Editing a minibinder against a TonB family protein

The target is a TonB family protein from Pistricoccus aurantiacus, or possibly one domain of it. Its binding site runs along a helix bearing both nonpolar and charged side chains and takes in parts of nearby loops.

Target sequence: MQPHDEPLRDSLTRAARDRYIADWTRRVEDIGNRRYPAPAHLAGQLRIRVVIRPDGQLAQAEVIQSSGHPELDRAALNAVEAAAPYRPFDQGLAGLERLEFTRTWRFGKGNNFGVH

Starting binder, 79 residues: SIEEEFKNYLRELLEELEEALKRGDKEDAKDLAIAINQLLKAAYGKPDEEIAYFLASGSDEGFEYFIKKFIKYVKSVLQ

All structures and binding outcomes here are computed, and none has been checked by experiment. Each design is made from, and compared with, the best one so far, called the template.

1. Which tag fits the F6A design: better, worse or tie? Better, by a large predicted margin. Phe6, in the binder's first helix, rests against target Leu8 and Leu12, whereas Ala6 reaches only Leu8. Since less contact gives a better result, the ring may be too bulky to let the helices settle together. F6A enters the template.

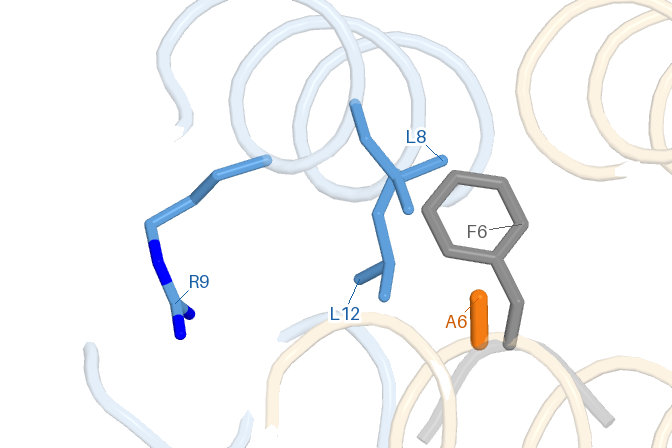
F6A beside target Leu8, Arg9 and Leu12, with the old side chain gray, the new one orange and target residues blue. These views use one predicted model apiece and draw its polar contacts as dashes; the discussion ignores those that don't recur across predictions.

2. Is the D28H design worse at binding than the template? Yes, it is predicted to be far worse. Asp28, in the binder's second helix, forms salt bridges with target Arg19 and Arg26, although it lies near the like charge of target Asp23. His28 only grazes Arg26 here, so the likely problem is giving up two salt bridges for little in return.

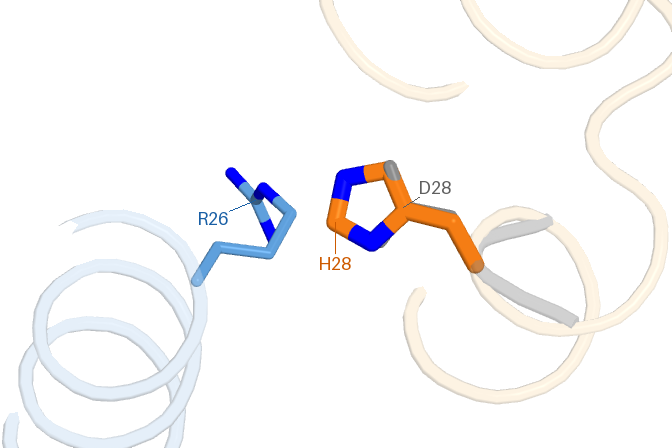
D28H near target Arg26, with the old binder laid onto the new pose.

3. True or false: would A42G boost affinity? False; predicted affinity goes down. Alanine and glycine at this second-helix position both make only glancing contact with target Leu8 and Ser11, so the local contacts do not explain the loss. Glycine's flexibility may make the helix less stable.

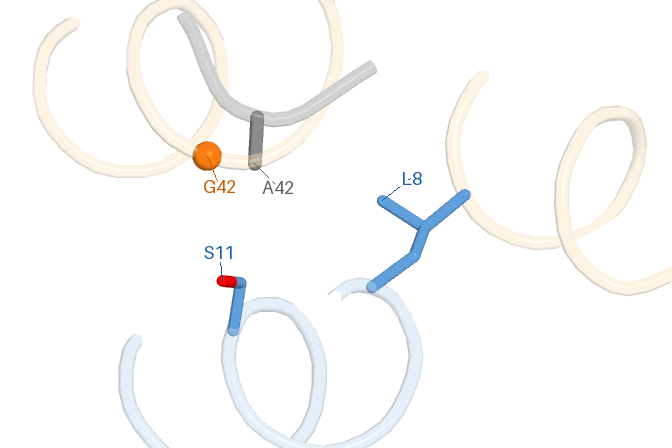
A42G beside target Leu8 and Ser11.

4. Is E16D worth making? Probably not; binding is predicted to fall. The shorter Asp16, in the first helix, keeps the salt bridge to target Arg19 and is no longer close to target Asp90. However, binder Tyr9 loses contact with target Gln91, and binder Glu27 with target Arg26, which may outweigh that relief from repulsion.

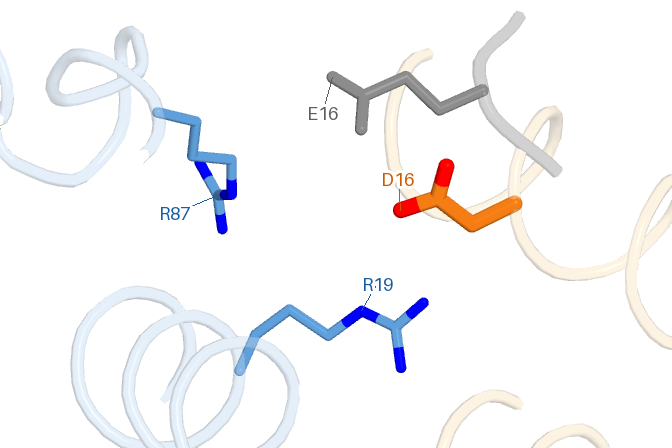
E16D with target Arg19 and Arg87.

5. Would E16D/Q38Y be a gain or a loss for binding? A predicted gain. Binder Asp16 again pairs with target Arg19. On the second helix, Gln38 hardly reaches target Ala15, while Tyr38 lies against both Ala15 and Ser11. Because E16D alone hurts this same template, the benefit appears to come with the tyrosine, whose ring can cover these small side chains. Both edits are carried forward.

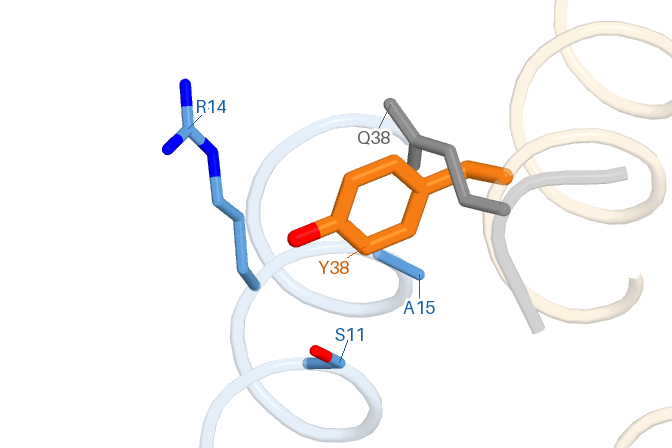
Q38Y with target Ser11, Arg14 and Ala15.

6. Does E5R/D31E improve complementarity at the interface? No, modelled binding worsens. In the first helix, Glu5 forms a salt bridge with target Arg9. Arg5 puts a like charge there instead, though it touches target Leu12 and hydrogen-bonds to the backbone of target Ala94. In the second helix, Glu31 preserves Asp31's bridge to target Arg26. Binder Tyr9 also loses its hydrogen bond to target Asp90. The charge reversal is a plausible cause, but neither edit is tested alone.

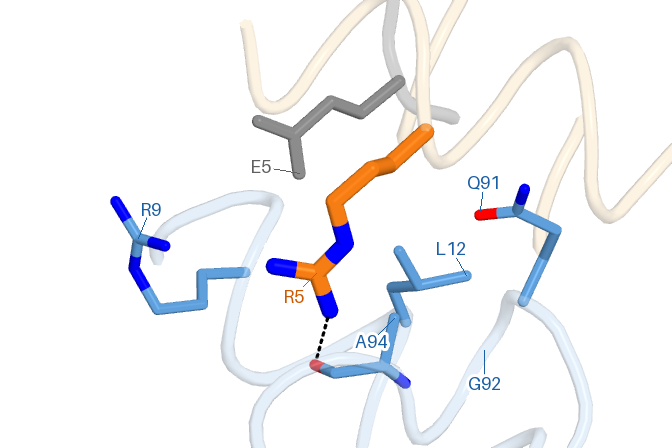
E5R among target Arg9, Leu12, Gln91, Gly92 and Ala94.

7. Does E12M/D31A come out better, worse or tied? Worse, in the prediction. First-helix position 12 only skims the target loop around Asp90, as either glutamate or methionine. Ala31 gives up the salt bridge to target Arg26, which pairs with Asp25 in the binder's loop instead. Removing two acids near an arginine-rich surface may be costly, but their separate effects are unknown.

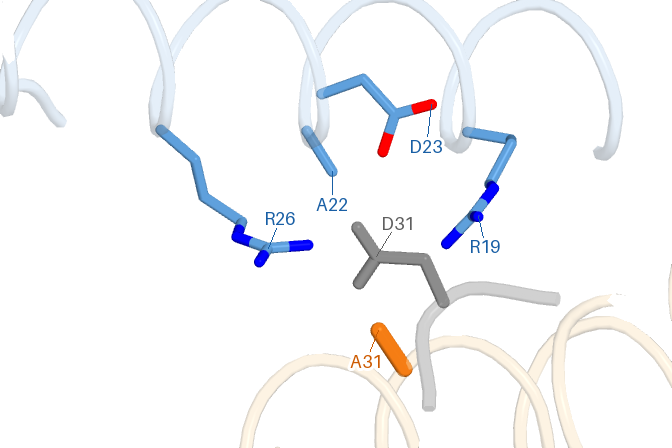
D31A with target Arg19, Ala22, Asp23 and Arg26.

8. Does D28H make the present template worse at binding? No, it is predicted to make it better. Here binder Asp28 bridges only to target Arg19 and still sits near target Asp23. His28 replaces that repulsion with a hydrogen bond to Asp23 and nestles against target Ala22 and Arg26. Target Arg19 gains a hydrogen bond from binder Tyr9 and a salt bridge from binder Glu12, while binder Asp31 loses its bridge to Arg26. The contrast with design 2 suggests that E16D/Q38Y allows a pose in which histidine fits. D28H joins the template.

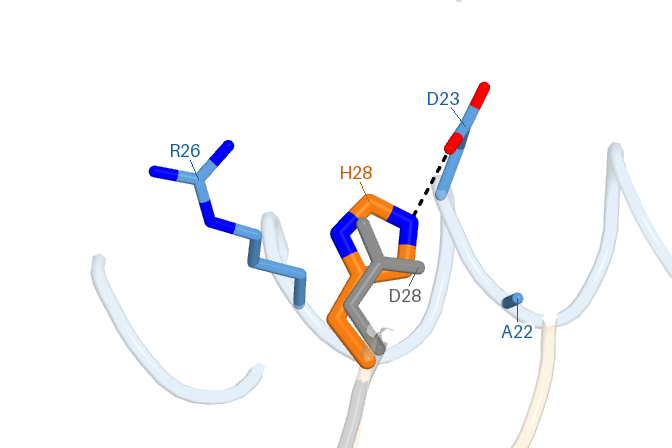
D28H with target Ala22, Asp23 and Arg26, the old binder laid onto the new pose.

9. Is it true that Y9F would raise affinity? No; computed affinity drops. Binder Phe9, in the first helix, still contacts target Leu12, Ala16 and Arg19, but it cannot make Tyr9's hydrogen bonds to target Arg19 and Asp90. The hydroxyl seems valuable because it ties the binder to both the target's helix and its neighboring loop.

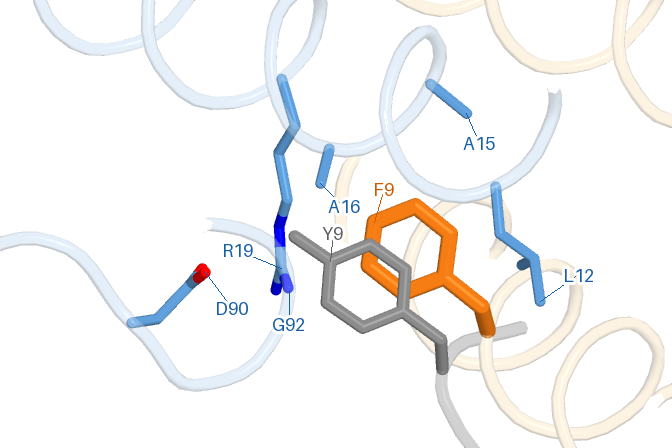
Y9F among target Leu12, Ala15, Ala16, Arg19, Asp90 and Gly92.

10. Would E12D be worthwhile? Not for binding; no real change is expected. Binder Glu12 bridges to target Arg19 but lies near the like charge of target Asp90. Asp12 sheds both interactions and just brushes target Arg19 and Gln91. The lost attraction and lost repulsion may roughly cancel. The template keeps Glu12.

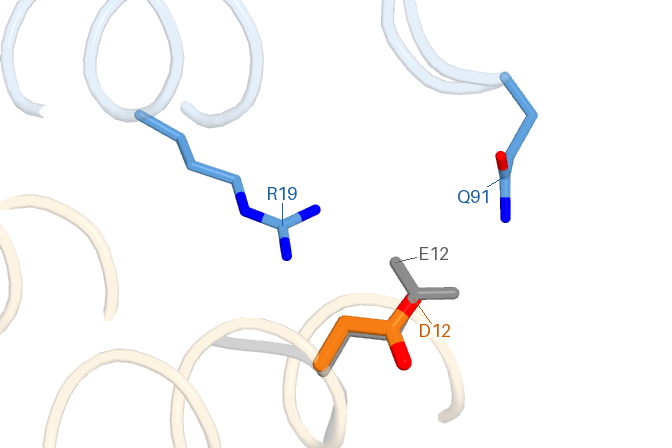
E12D beside target Arg19 and Gln91.

11. Is A42R a gain or a loss for binding? A large predicted loss. Where binder Ala42 scarcely meets the target, Arg42 presses against target Ser11 and hydrogen-bonds to it. Meanwhile binder Tyr38 loses its own hydrogen bond to that serine. The long, charged side chain may disturb an arrangement that already fits.

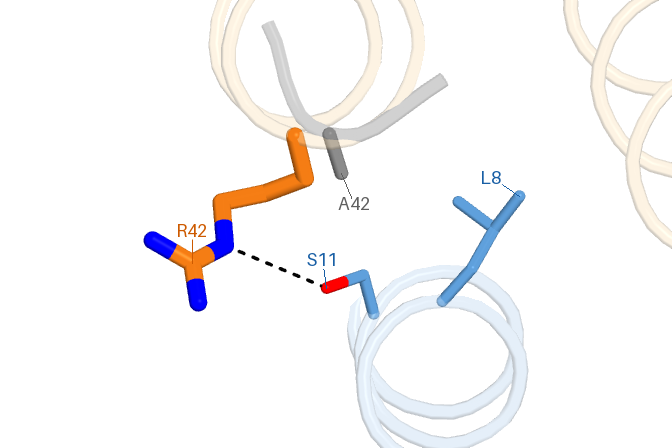
A42R beside target Leu8 and Ser11.

12. Does L39F improve the fit to the target? No, predicted binding weakens. Leucine and phenylalanine at this second-helix position both contact target Ser11, Leu12 and Ala15. With the larger ring present, however, binder Tyr38 loses its packing and hydrogen bond with Ser11, which suggests crowding.

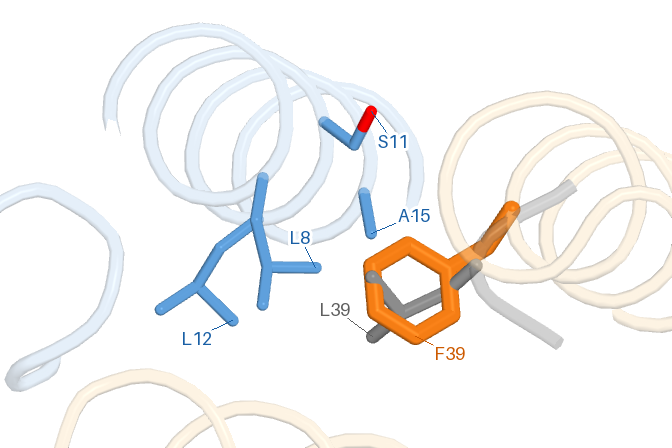
L39F with target Leu8, Ser11, Leu12 and Ala15.

13. How should A42W be tagged: better, worse or tie? Worse, and the predicted drop is large. Binder Trp42 lies against target Pro7 and Leu8, making more contact than alanine does. Yet binder Ala6 loses touch with Leu8, and binder Tyr9 loses its hydrogen bond to target Arg19. Bulk here probably unseats the first helix.

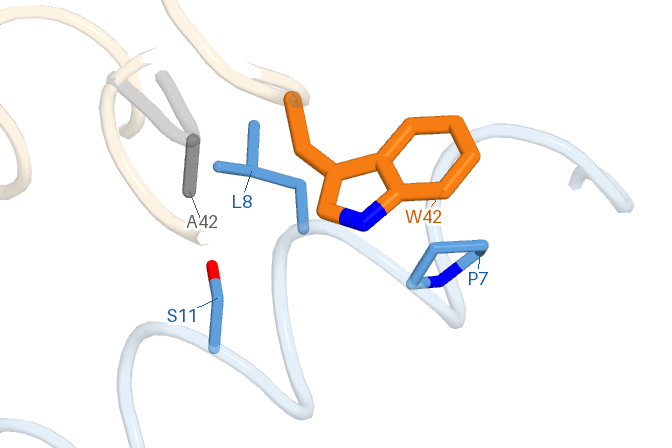
A42W with target Pro7, Leu8 and Ser11.

14. Is the Y38F design a poorer binder than the template? No, it is predicted to be about equivalent. Binder Phe38 stays against target Ser11 and Arg14 without the hydrogen bond to Ser11. The ring therefore seems to matter more than the hydroxyl, and losing that bond is unlikely by itself to explain designs 11 and 12. The template keeps Tyr38.

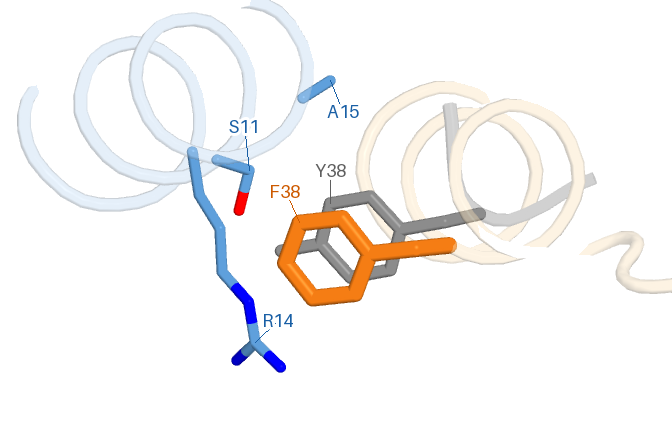
Y38F with target Ser11, Arg14 and Ala15.

15. True or false: does D31F increase affinity? False; predicted affinity falls sharply. Binder Asp31 touches target Ala22, and Phe31 adds contact with target Asp18. Elsewhere, the salt bridge from binder Asp25 to target Arg26 disappears, as does binder Tyr38's hydrogen bond. A large nonpolar ring is probably a poor match for this highly charged stretch.

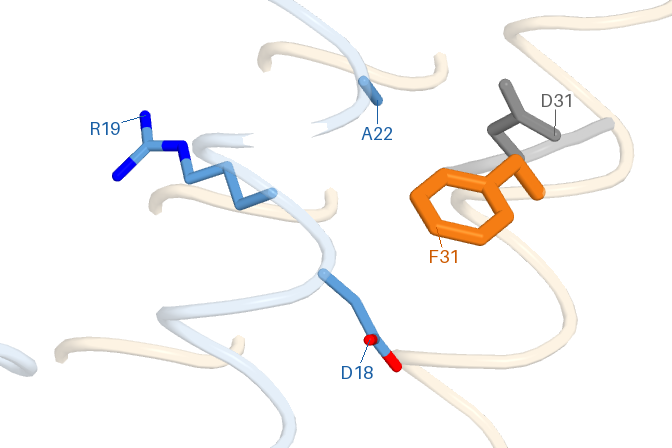
D31F with target Asp18, Arg19 and Ala22.

16. Is there anything to gain from N8D? Not for binding, which is expected to stay about level. Neither asparagine nor aspartate at this first-helix position makes lasting contact with the target, so the added charge presumably has little to act on. The template keeps Asn8.

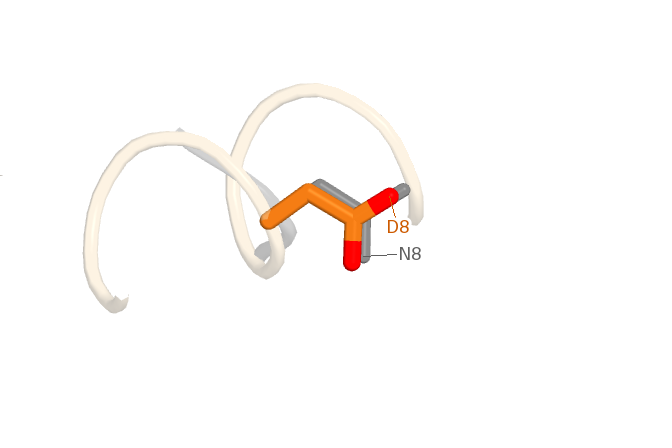
N8D, with no target residue close enough to be drawn.

17. Would E12Q bring a gain or a loss? A loss, predicted to be large. Binder Gln12 is about the size of glutamate but neutral, and the salt bridge to target Arg19 dwindles to a faint contact. Binder Tyr9 also loses its hydrogen bond to that arginine. Since Asp12 is tolerated without a bridge, negative charge near Arg19 may matter more than the bridge itself.

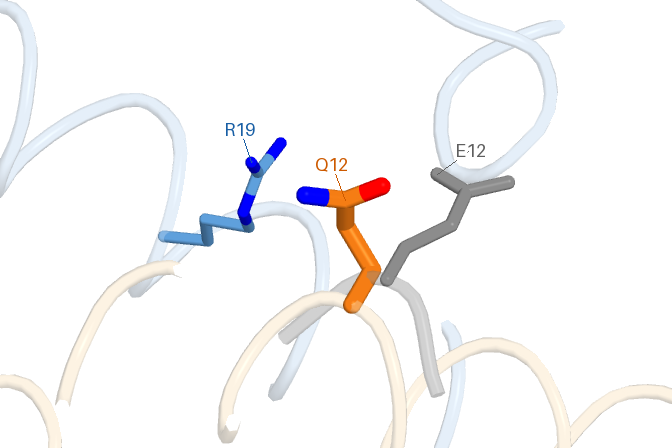
E12Q beside target Arg19.

The best design overall is design 8, which carries F6A/E16D/D28H/Q38Y. It is predicted to bind far better than the starting binder, and its interface is modelled with confidence.

Final sequence: SIEEEAKNYLRELLEDLEEALKRGDKEHAKDLAIAINYLLKAAYGKPDEEIAYFLASGSDEGFEYFIKKFIKYVKSVLQ

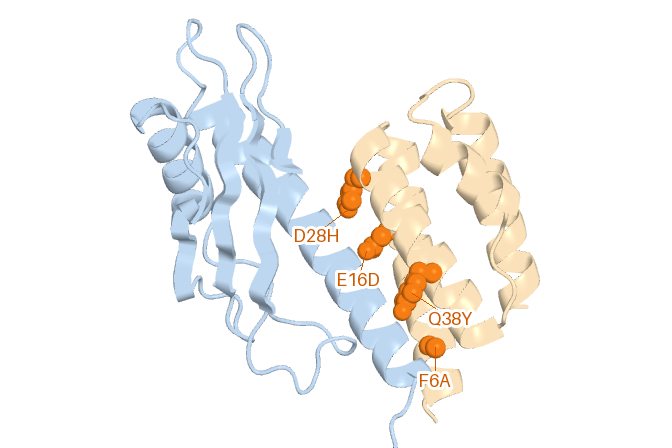
The whole final complex, with the target pale blue, the binder pale orange and side chains that differ from the start shown as orange spheres.

Around target Leu8, Ser11, Leu12 and Ala15, the predictions favor nonpolar side chains of closely matched size: alanine at binder positions 6 and 42, leucine at 39, and an aromatic ring at 38, with or without a hydroxyl. Binder Ile2 and Glu5 also contact this end of the site at target Arg9, though neither is tested alone.

Toward the charged end, the predictions favor surrounding target Arg19 with binder Tyr9, hydroxyl included, and acids at binder positions 12 and 16. Histidine at binder position 28 suits target Ala22, Asp23 and Arg26, but helps only in the template carrying E16D/Q38Y. The binder edits they argue against are phenylalanine at 6, 9, 31 or 39, glycine or a large side chain at 42, loss of the negative charge at 12 and, less certainly, a positive charge facing target Arg9.